The surface at issue was a helical face of a hemerythrin family protein from Syntrophales, where hydrophobic side chains lay among polar and acidic ones. The binder was a 68-residue miniprotein that initially had no reliable placement on it.

Target sequence: MAGIPHLQWSQSLSVRVDGIDAQHKKLFEITNHLIDVFEAGSGDFLTVISELVEYTTVHFHDEQMVMMNAKFPGLAPHTAEHDKFIAKVEEFLQAYGEGRSDTGSTMVVFLKDWLFAHTSGLDMEYAQFLAKNSAKTKAF

Starting binder sequence: MSEEKEKYYRRFKRIIERAKGISAEEKEKLVEKARRRLESFPDSSFDRWPAFAILLEIVEEMIEKANQ

Structure prediction before any mutation:
């Protein structure tokens, strides 16, 4: 069976907030572990999903605090995307528990793709906002 | 049960009832387990995280039963 590719963090994904960058790196590590246990057929699959979602929730809270403290105008729609992610995970777990075929692989691919798209796209919106405000301060 | 717990109970019941490879008798036991697990949490500490933990417990047991 063809392997699901691992996530690779790079400096281009940095949001220039050390704590958030560290959390993104950890989320990539947990997601790659999930891929490995899934492809091995390990009994740890649901346990690793629980770990990933718990850490993601801590991360989402911290990210929302960063956006709130910076007065980022996109906080509300960004928070809504976080809520949609959790709802989607619950939907996949429902299908997985019902025995629907390929739900496990679909869920793992979704988690991997969502995490990359979120860090490389949506998170860059507040990162660019933070950089602009710092540059404005320095210009005066 | 609180309104929030009742919402999750109805969701869990639907999930169990749709499960494949599990007898009607085992489904009824799982539905009762879901109810008891939801009621075991104080309303003041109940949010999406206890609910998610219960969902994982139920899903794990459903998969185990389906593989018997």
């Amino acid at each position: 069976m063809a392997g699901i590719p691992h996530l690779q963090w790079s400096q281009s994904l940095s949001v220039r907030v050390d704590g958030i960058d560290a959390q993104h790196k950890k989320l990539f590590e947990i997601t790659n572990h999930l891929i490995d246990v899934f492809e091995a057929g390990s009994g740890d699959f649901l346990t690793v999903i629980s770990e990933l979602v718990e850490y993601t929730t801590v991360h989402f809270h911290d990210e929302q605090m960063v956006m709130m403290n910076a007065k980022f105008p996109g906080l509300a729609p960004h928070t809504a995307e976080h809520d949609k992610f959790i709802a989607k995970v619950e939907e996949f777990l429902q299908a997985y528990g019902e025995g629907r075929s390929d739900t496990g692989s679909t869920m793992v691919v979704f988690l991997k793709d969502w995490l990359f798209a979120h860090t490389s796209g949506l998170d860059m919106e507040y990162a660019q906002f933070l950089a602009k405000n710092s540059a404005k301060t320095k210009a005066f | 049960m609180s309104e929030e717990k009742e919402k999750y109970y109805r969701r869990f019941k639907r999930i169990i009832e749709r499960a494949k490879g599990i007898s009607a008798e085992e489904k009824e036991k799982l539905v009762e387990k879901a109810r008891r697990r939801l009621e075991s949490f104080p309303d003041s500490s109940f949010d999406r995280w206890p609910a998610f933990a219960i969902l994982l417990e139920i899903v794990e047991e459903m998969i185990e039963k389906a593989n018997q």

All structures and effects on binding were computed, not measured. Each variant was built from, and compared with, the best design so far, called the incumbent.

## Variant 1: I15T

I15T, in the binder's first helix, was predicted to boost binding greatly. The binder now took up a defined position, with Thr15 against the target's Gln94 and Glu98. A smaller, partly polar side chain probably suited these polar neighbours better than isoleucine did. This variant became the incumbent.

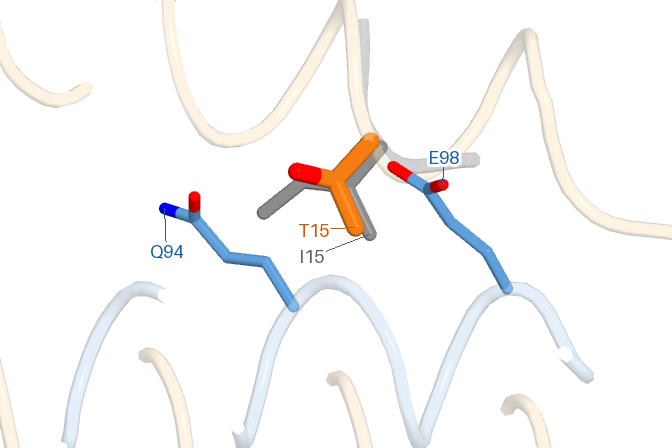
I15T beside target Gln94 and Glu98, with the old side chain gray, the new one orange and target residues blue. The close-ups each come from a single predicted structure, whose polar contacts are dashed; some don't hold up in repeat predictions, and the text doesn't count them.

## Variant 2: R11M+E60M

With R11M+E60M, predicted binding was much weaker. Binder Arg11 had formed a salt bridge with target Glu90, and Glu60, in the binder's third helix, had rested on target Leu46. With methionine at both positions, the binder could not be placed reliably, and the pair was discarded.

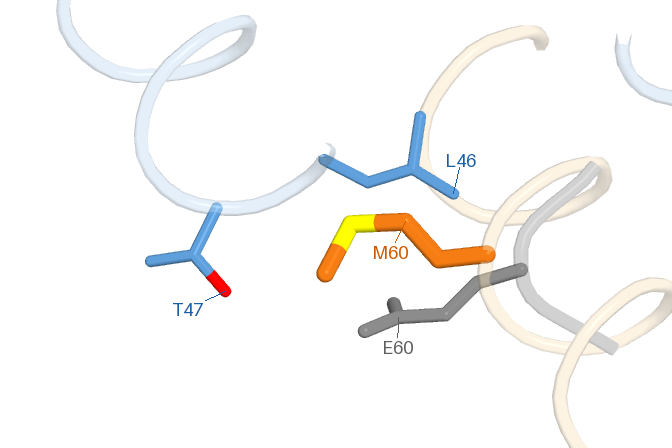
E60M near target Leu46 and Thr47.

## Variant 3: L55F

L55F, in the third helix, was expected to reduce affinity sharply. Leucine had spanned target Glu90, Leu93 and Gln94. Phenylalanine lost Glu90, and binder Thr15 lost target Glu98, suggesting that the bulky ring disturbed the fit beyond its own site.

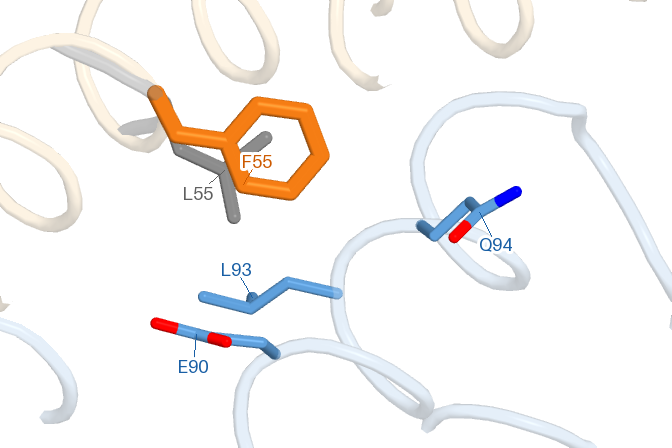
L55F with target Glu90, Leu93 and Gln94.

## Variant 4: F52L+V59M

The third-helix pair F52L+V59M was predicted to diminish binding greatly. Binder Leu52 kept target Val53, Val89 and Glu90 but lost Leu93, while binder Met59 traded target Gly97 for Leu46, Leu93 and Tyr96. Despite new contacts elsewhere, binder Lys20 lost its backbone hydrogen bond to target Glu98, and binder Arg48 its salt bridge to target Asp83. The longer methionine may have shifted the binder.

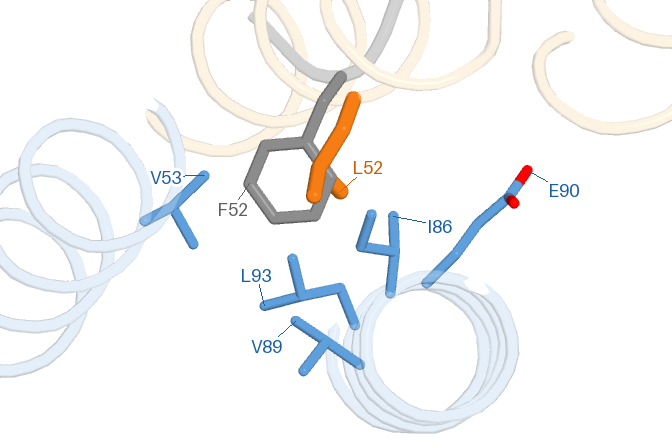
F52L among target Val53, Ile86, Val89, Glu90 and Leu93.

## Variant 5: T15N+R48Y

Predicted binding was far weaker for T15N+R48Y. Binder Asn15 hydrogen-bonded to the target's Gln94 backbone and Glu98. In the third helix, binder Tyr48 touched target Val53 and Ile86 but could not replace arginine's salt bridge to Asp83. Binder Phe52 and Leu55 also lost packing, and the new hydrogen bonds apparently did not compensate.

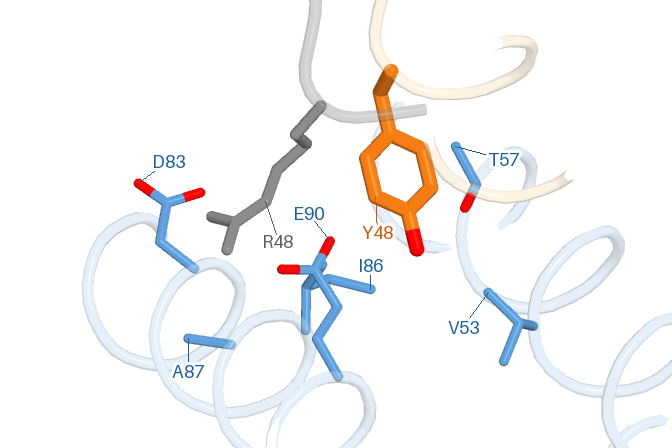
R48Y with target residues including Val53, Asp83 and Ile86.

## Variant 6: R11I+E60R

R11I+E60R was expected to reduce affinity severely, and no dependable docking arrangement remained. Isoleucine could not pair with target Glu90 as arginine had, and the other substitution reversed the charge beside target Leu46. Their separate effects were unresolved.

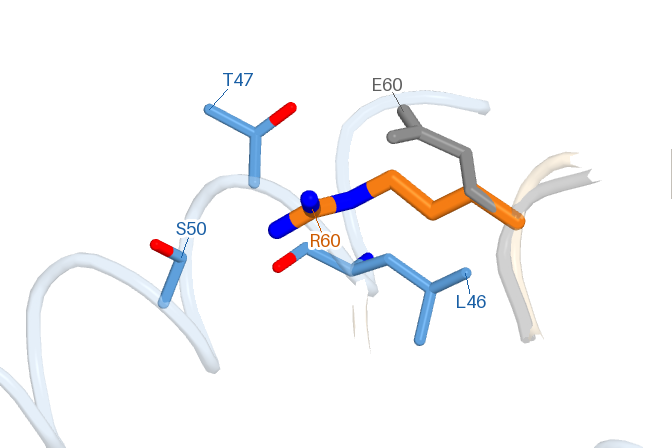
E60R, laid onto the incumbent's pose, near target Leu46, Thr47 and Ser50.

## Variant 7: W49L+L56N

W49L+L56N, both in the third helix, left predicted binding essentially unchanged. Binder Trp49 had only grazed target Val53 and Thr57, whereas leucine settled against Glu54 and Thr57. Binder Asn56 kept target Leu93 but exchanged packing against Ser50 for a hydrogen bond to the Leu46 backbone. Placing an amide among nonpolar groups may have offset the added contacts, and the incumbent stayed.

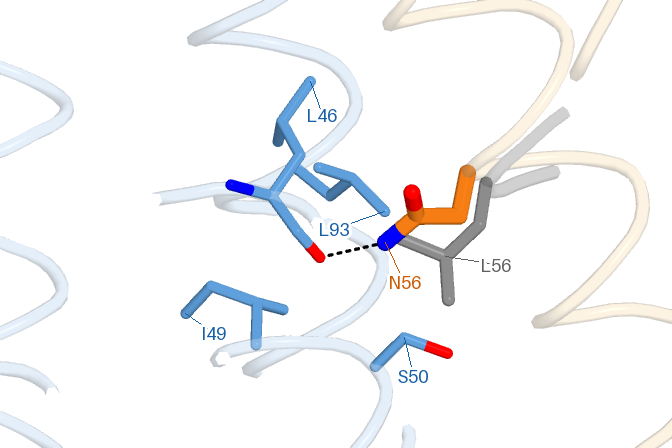
L56N beside target Leu46, Ile49, Ser50 and Leu93.

## Variant 8: W49D+L56I

W49D+L56I was expected to enhance affinity. Binder Asp49 merely brushed target Thr57, binder Ile56 kept leucine's contacts with target Ser50 and Leu93, and binder Val59 newly reached target Leu46. Shedding a little-used aromatic ring or reshaping the aliphatic packing could have helped, but the contacts did not settle which. Both substitutions joined I15T in the incumbent.

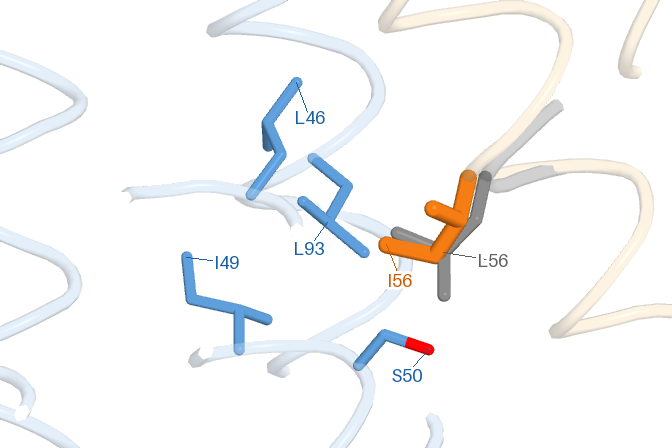
L56I beside target Leu46, Ile49, Ser50 and Leu93.

## Variant 9: I56Y

I56Y was predicted to diminish binding. Tyrosine still met target Ser50 but touched Leu46 in place of Leu93. The ring was probably too large to sit where the branched side chain had, and isoleucine was retained.

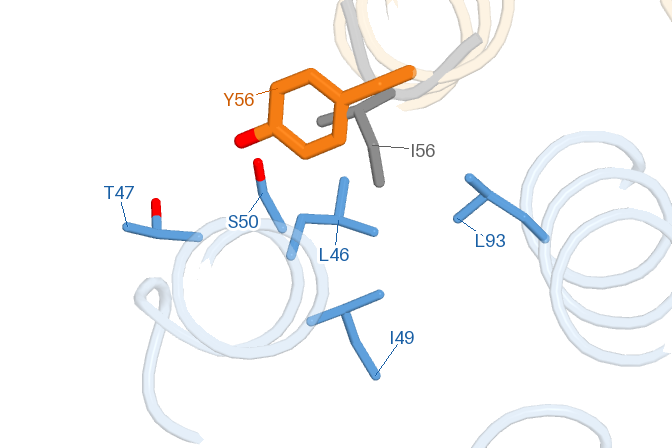
I56Y with target residues including Leu46, Ser50 and Leu93.

## Variant 10: R18E+V59A

For R18E+V59A, predicted binding was much weaker, and the binder's position became uncertain. Binder Arg18, in the first helix, had lain against target Glu98 and near Arg100, so glutamate may have swapped one repulsion for another. Alanine also trimmed the side chain with which binder Val59 had covered target Leu46 and Gly97.

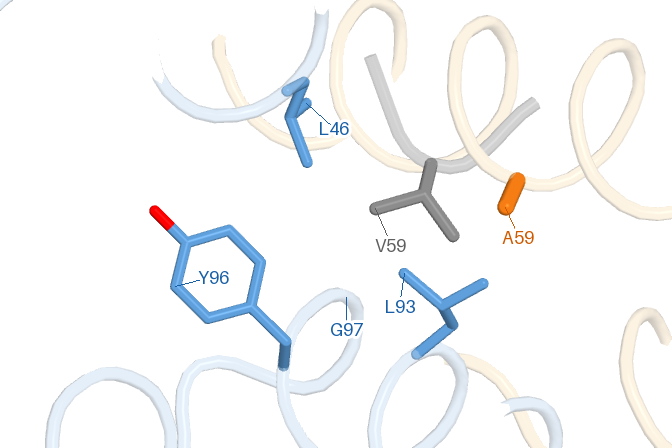
V59A facing target Leu46, Leu93, Tyr96 and Gly97.

## Variant 11: R11M

R11M alone was expected to reduce affinity greatly. Methionine touched target Gln94 but gave up the salt bridge to Glu90. Binder Arg48 also lost its bridge to target Asp83, and binder Ile56 left target Ser50. Arginine's charge pairing thus seemed to help align the wider interface.

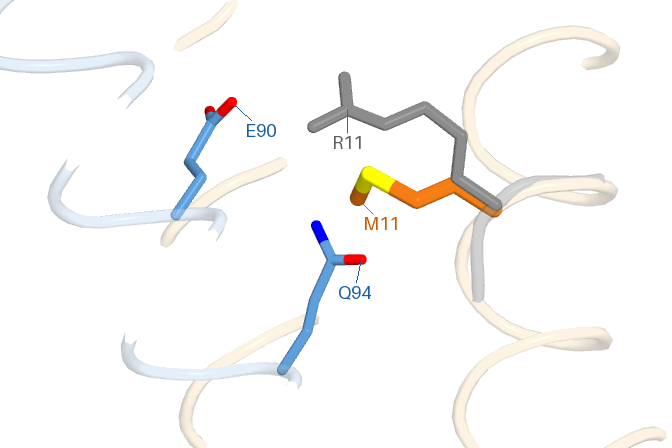
R11M near target Glu90 and Gln94.

## Variant 12: T15S+L55Y

T15S+L55Y was predicted to diminish binding sharply. Binder Ser15, lacking threonine's methyl group, kept target Gln94 but lost Glu98. Binder Tyr55 kept target Leu93 and Gln94 but lost Glu90, as phenylalanine had, again suggesting a poor site for an aromatic ring.

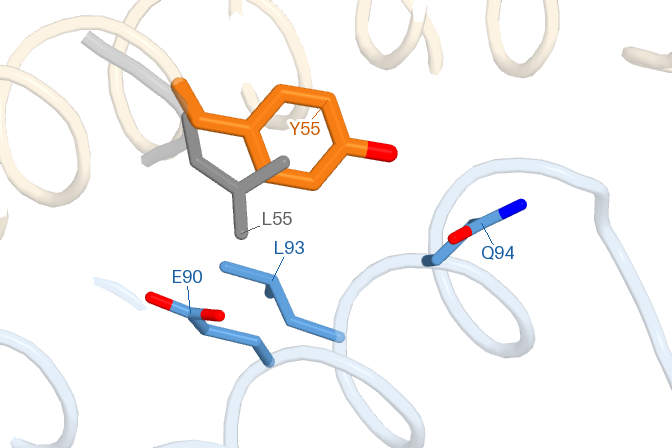
L55Y with target Glu90, Leu93 and Gln94.

## Variant 13: A19E

A19E, in the loop after the first helix, made predicted binding far weaker. Alanine had only skimmed target Gly97 and Glu98, yet with glutamate no trustworthy placement emerged. Repulsion from Glu98, or crowding, was a plausible cause.

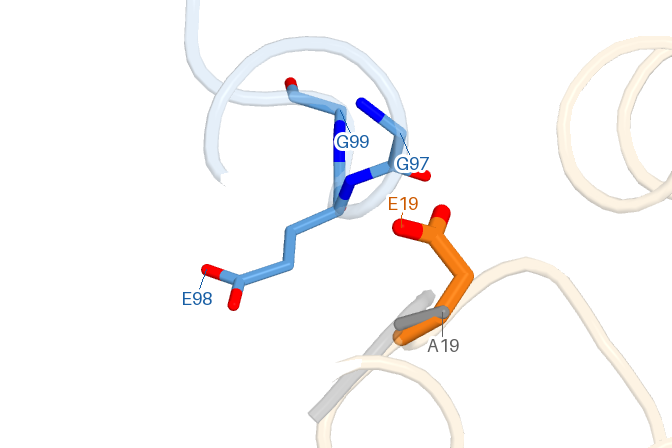
A19E, laid onto the incumbent's pose, near target Gly97, Glu98 and Gly99.

## Variant 14: F52L+I63V

Predicted binding was stronger with F52L+I63V. Binder Leu52 kept target Val53 and Glu90 and exchanged Val89 and Leu93 for Ile86. Further along the third helix, binder Val63 held target Tyr96 and added Leu46. Binder Asp49 and Ile56 gained packing against target Thr57 and Val53, respectively, so the smaller side chains perhaps let the helix seat more closely. Both entered the incumbent, though neither was tested alone.

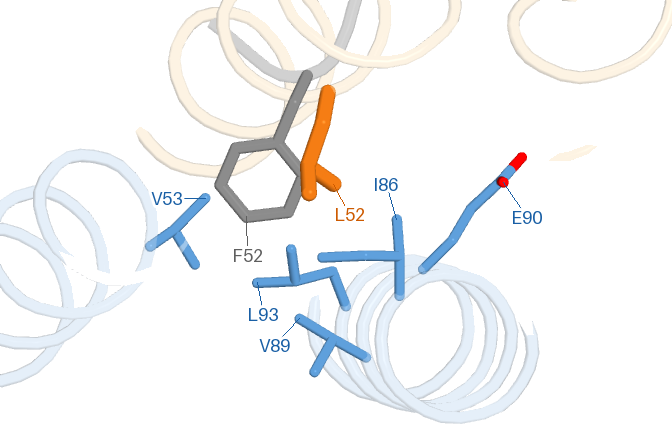
F52L among target Val53, Ile86, Val89, Glu90 and Leu93.

## Variant 15: Y8K+M62I

Y8K+M62I was expected to reduce affinity. In the first helix, binder Lys8 formed a salt bridge with target Glu90, which tyrosine had hardly reached, and binder Arg18 gained one with target Glu98. However, binder Ile62, in the third helix, scarcely met target Gly97, which methionine had covered, and binder Lys20 lost its backbone hydrogen bond. The new salt bridges apparently fell short of the cost.

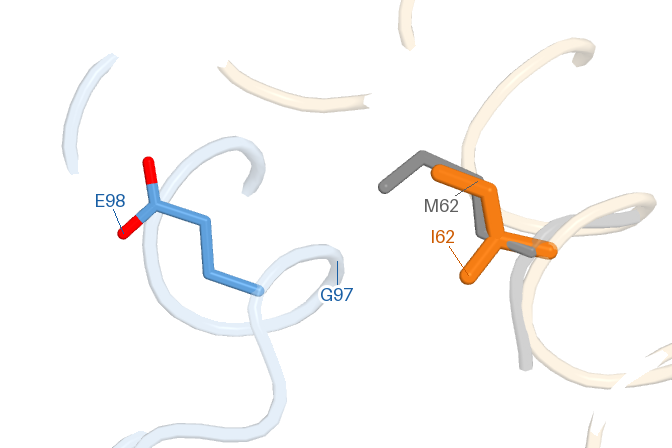
M62I beside target Gly97 and Glu98.

## Variant 16: E6K+M62I

With E6K+M62I, predicted binding was about the same, and the incumbent stood. Binder position 6, in the first helix, had no lasting target contact before or after. Binder Ile62 again only grazed target Gly97, while at target Glu98 binder Arg18 gained a salt bridge and binder Lys20 lost its hydrogen bond. That shared trade probably came from M62I, and did not by itself explain the previous variant's decline.

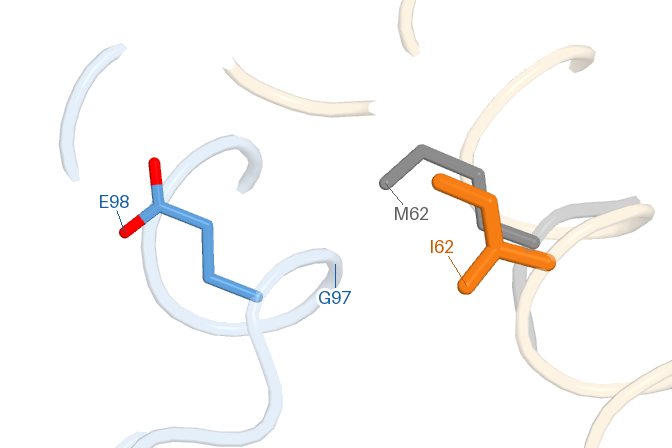
M62I with target Gly97 and Glu98.

## The resulting design

The best design was variant 14, carrying I15T+W49D+F52L+L56I+I63V. Its interface was modelled with confidence, and its predicted binding was far stronger than that of the start.

Final binder sequence: MSEEKEKYYRRFKRTIERAKGISAEEKEKLVEKARRRLESFPDSSFDRDPALAILIEIVEEMVEKANQ

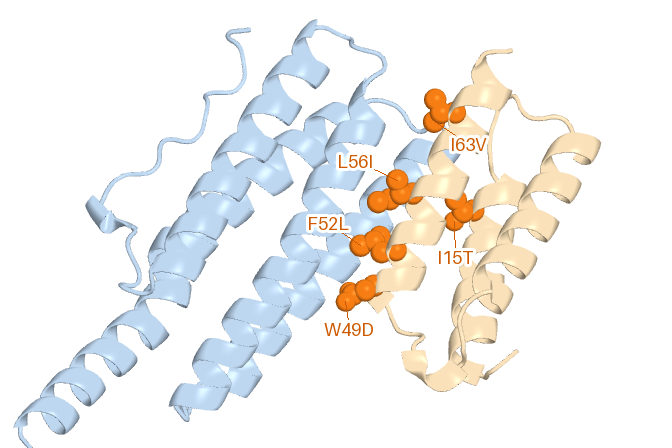
The final complex, with the target pale blue, the binder pale orange and side chains that differ from the start as orange spheres.

## What this target wanted

The predictions favored an aliphatic face on the binder's third helix, with Leu52, Leu55, Ile56, Val59 and Val63 covering the patch around target Leu46, Val53, Ile86, Leu93 and Tyr96. Binder Asp49, Glu60 and Met62 added packing against target Thr57, Leu46 and Gly97, respectively.

Around that face, they favored binder arginines at 11 and 48, paired with target Glu90 and Asp83, the evidence being clearest for Arg11. They also favored a small, partly polar threonine at binder position 15, against target Gln94 and Glu98, with binder Arg18 and the Lys20 backbone also engaging Glu98.

They disfavored aromatic rings at binder positions 55 and 56, an uncharged residue at 11 and glutamate at 19. Methionine or alanine at 59 and replacements for Thr15, Arg18, Arg48 or Glu60 also fared poorly, though only paired substitutions tested them.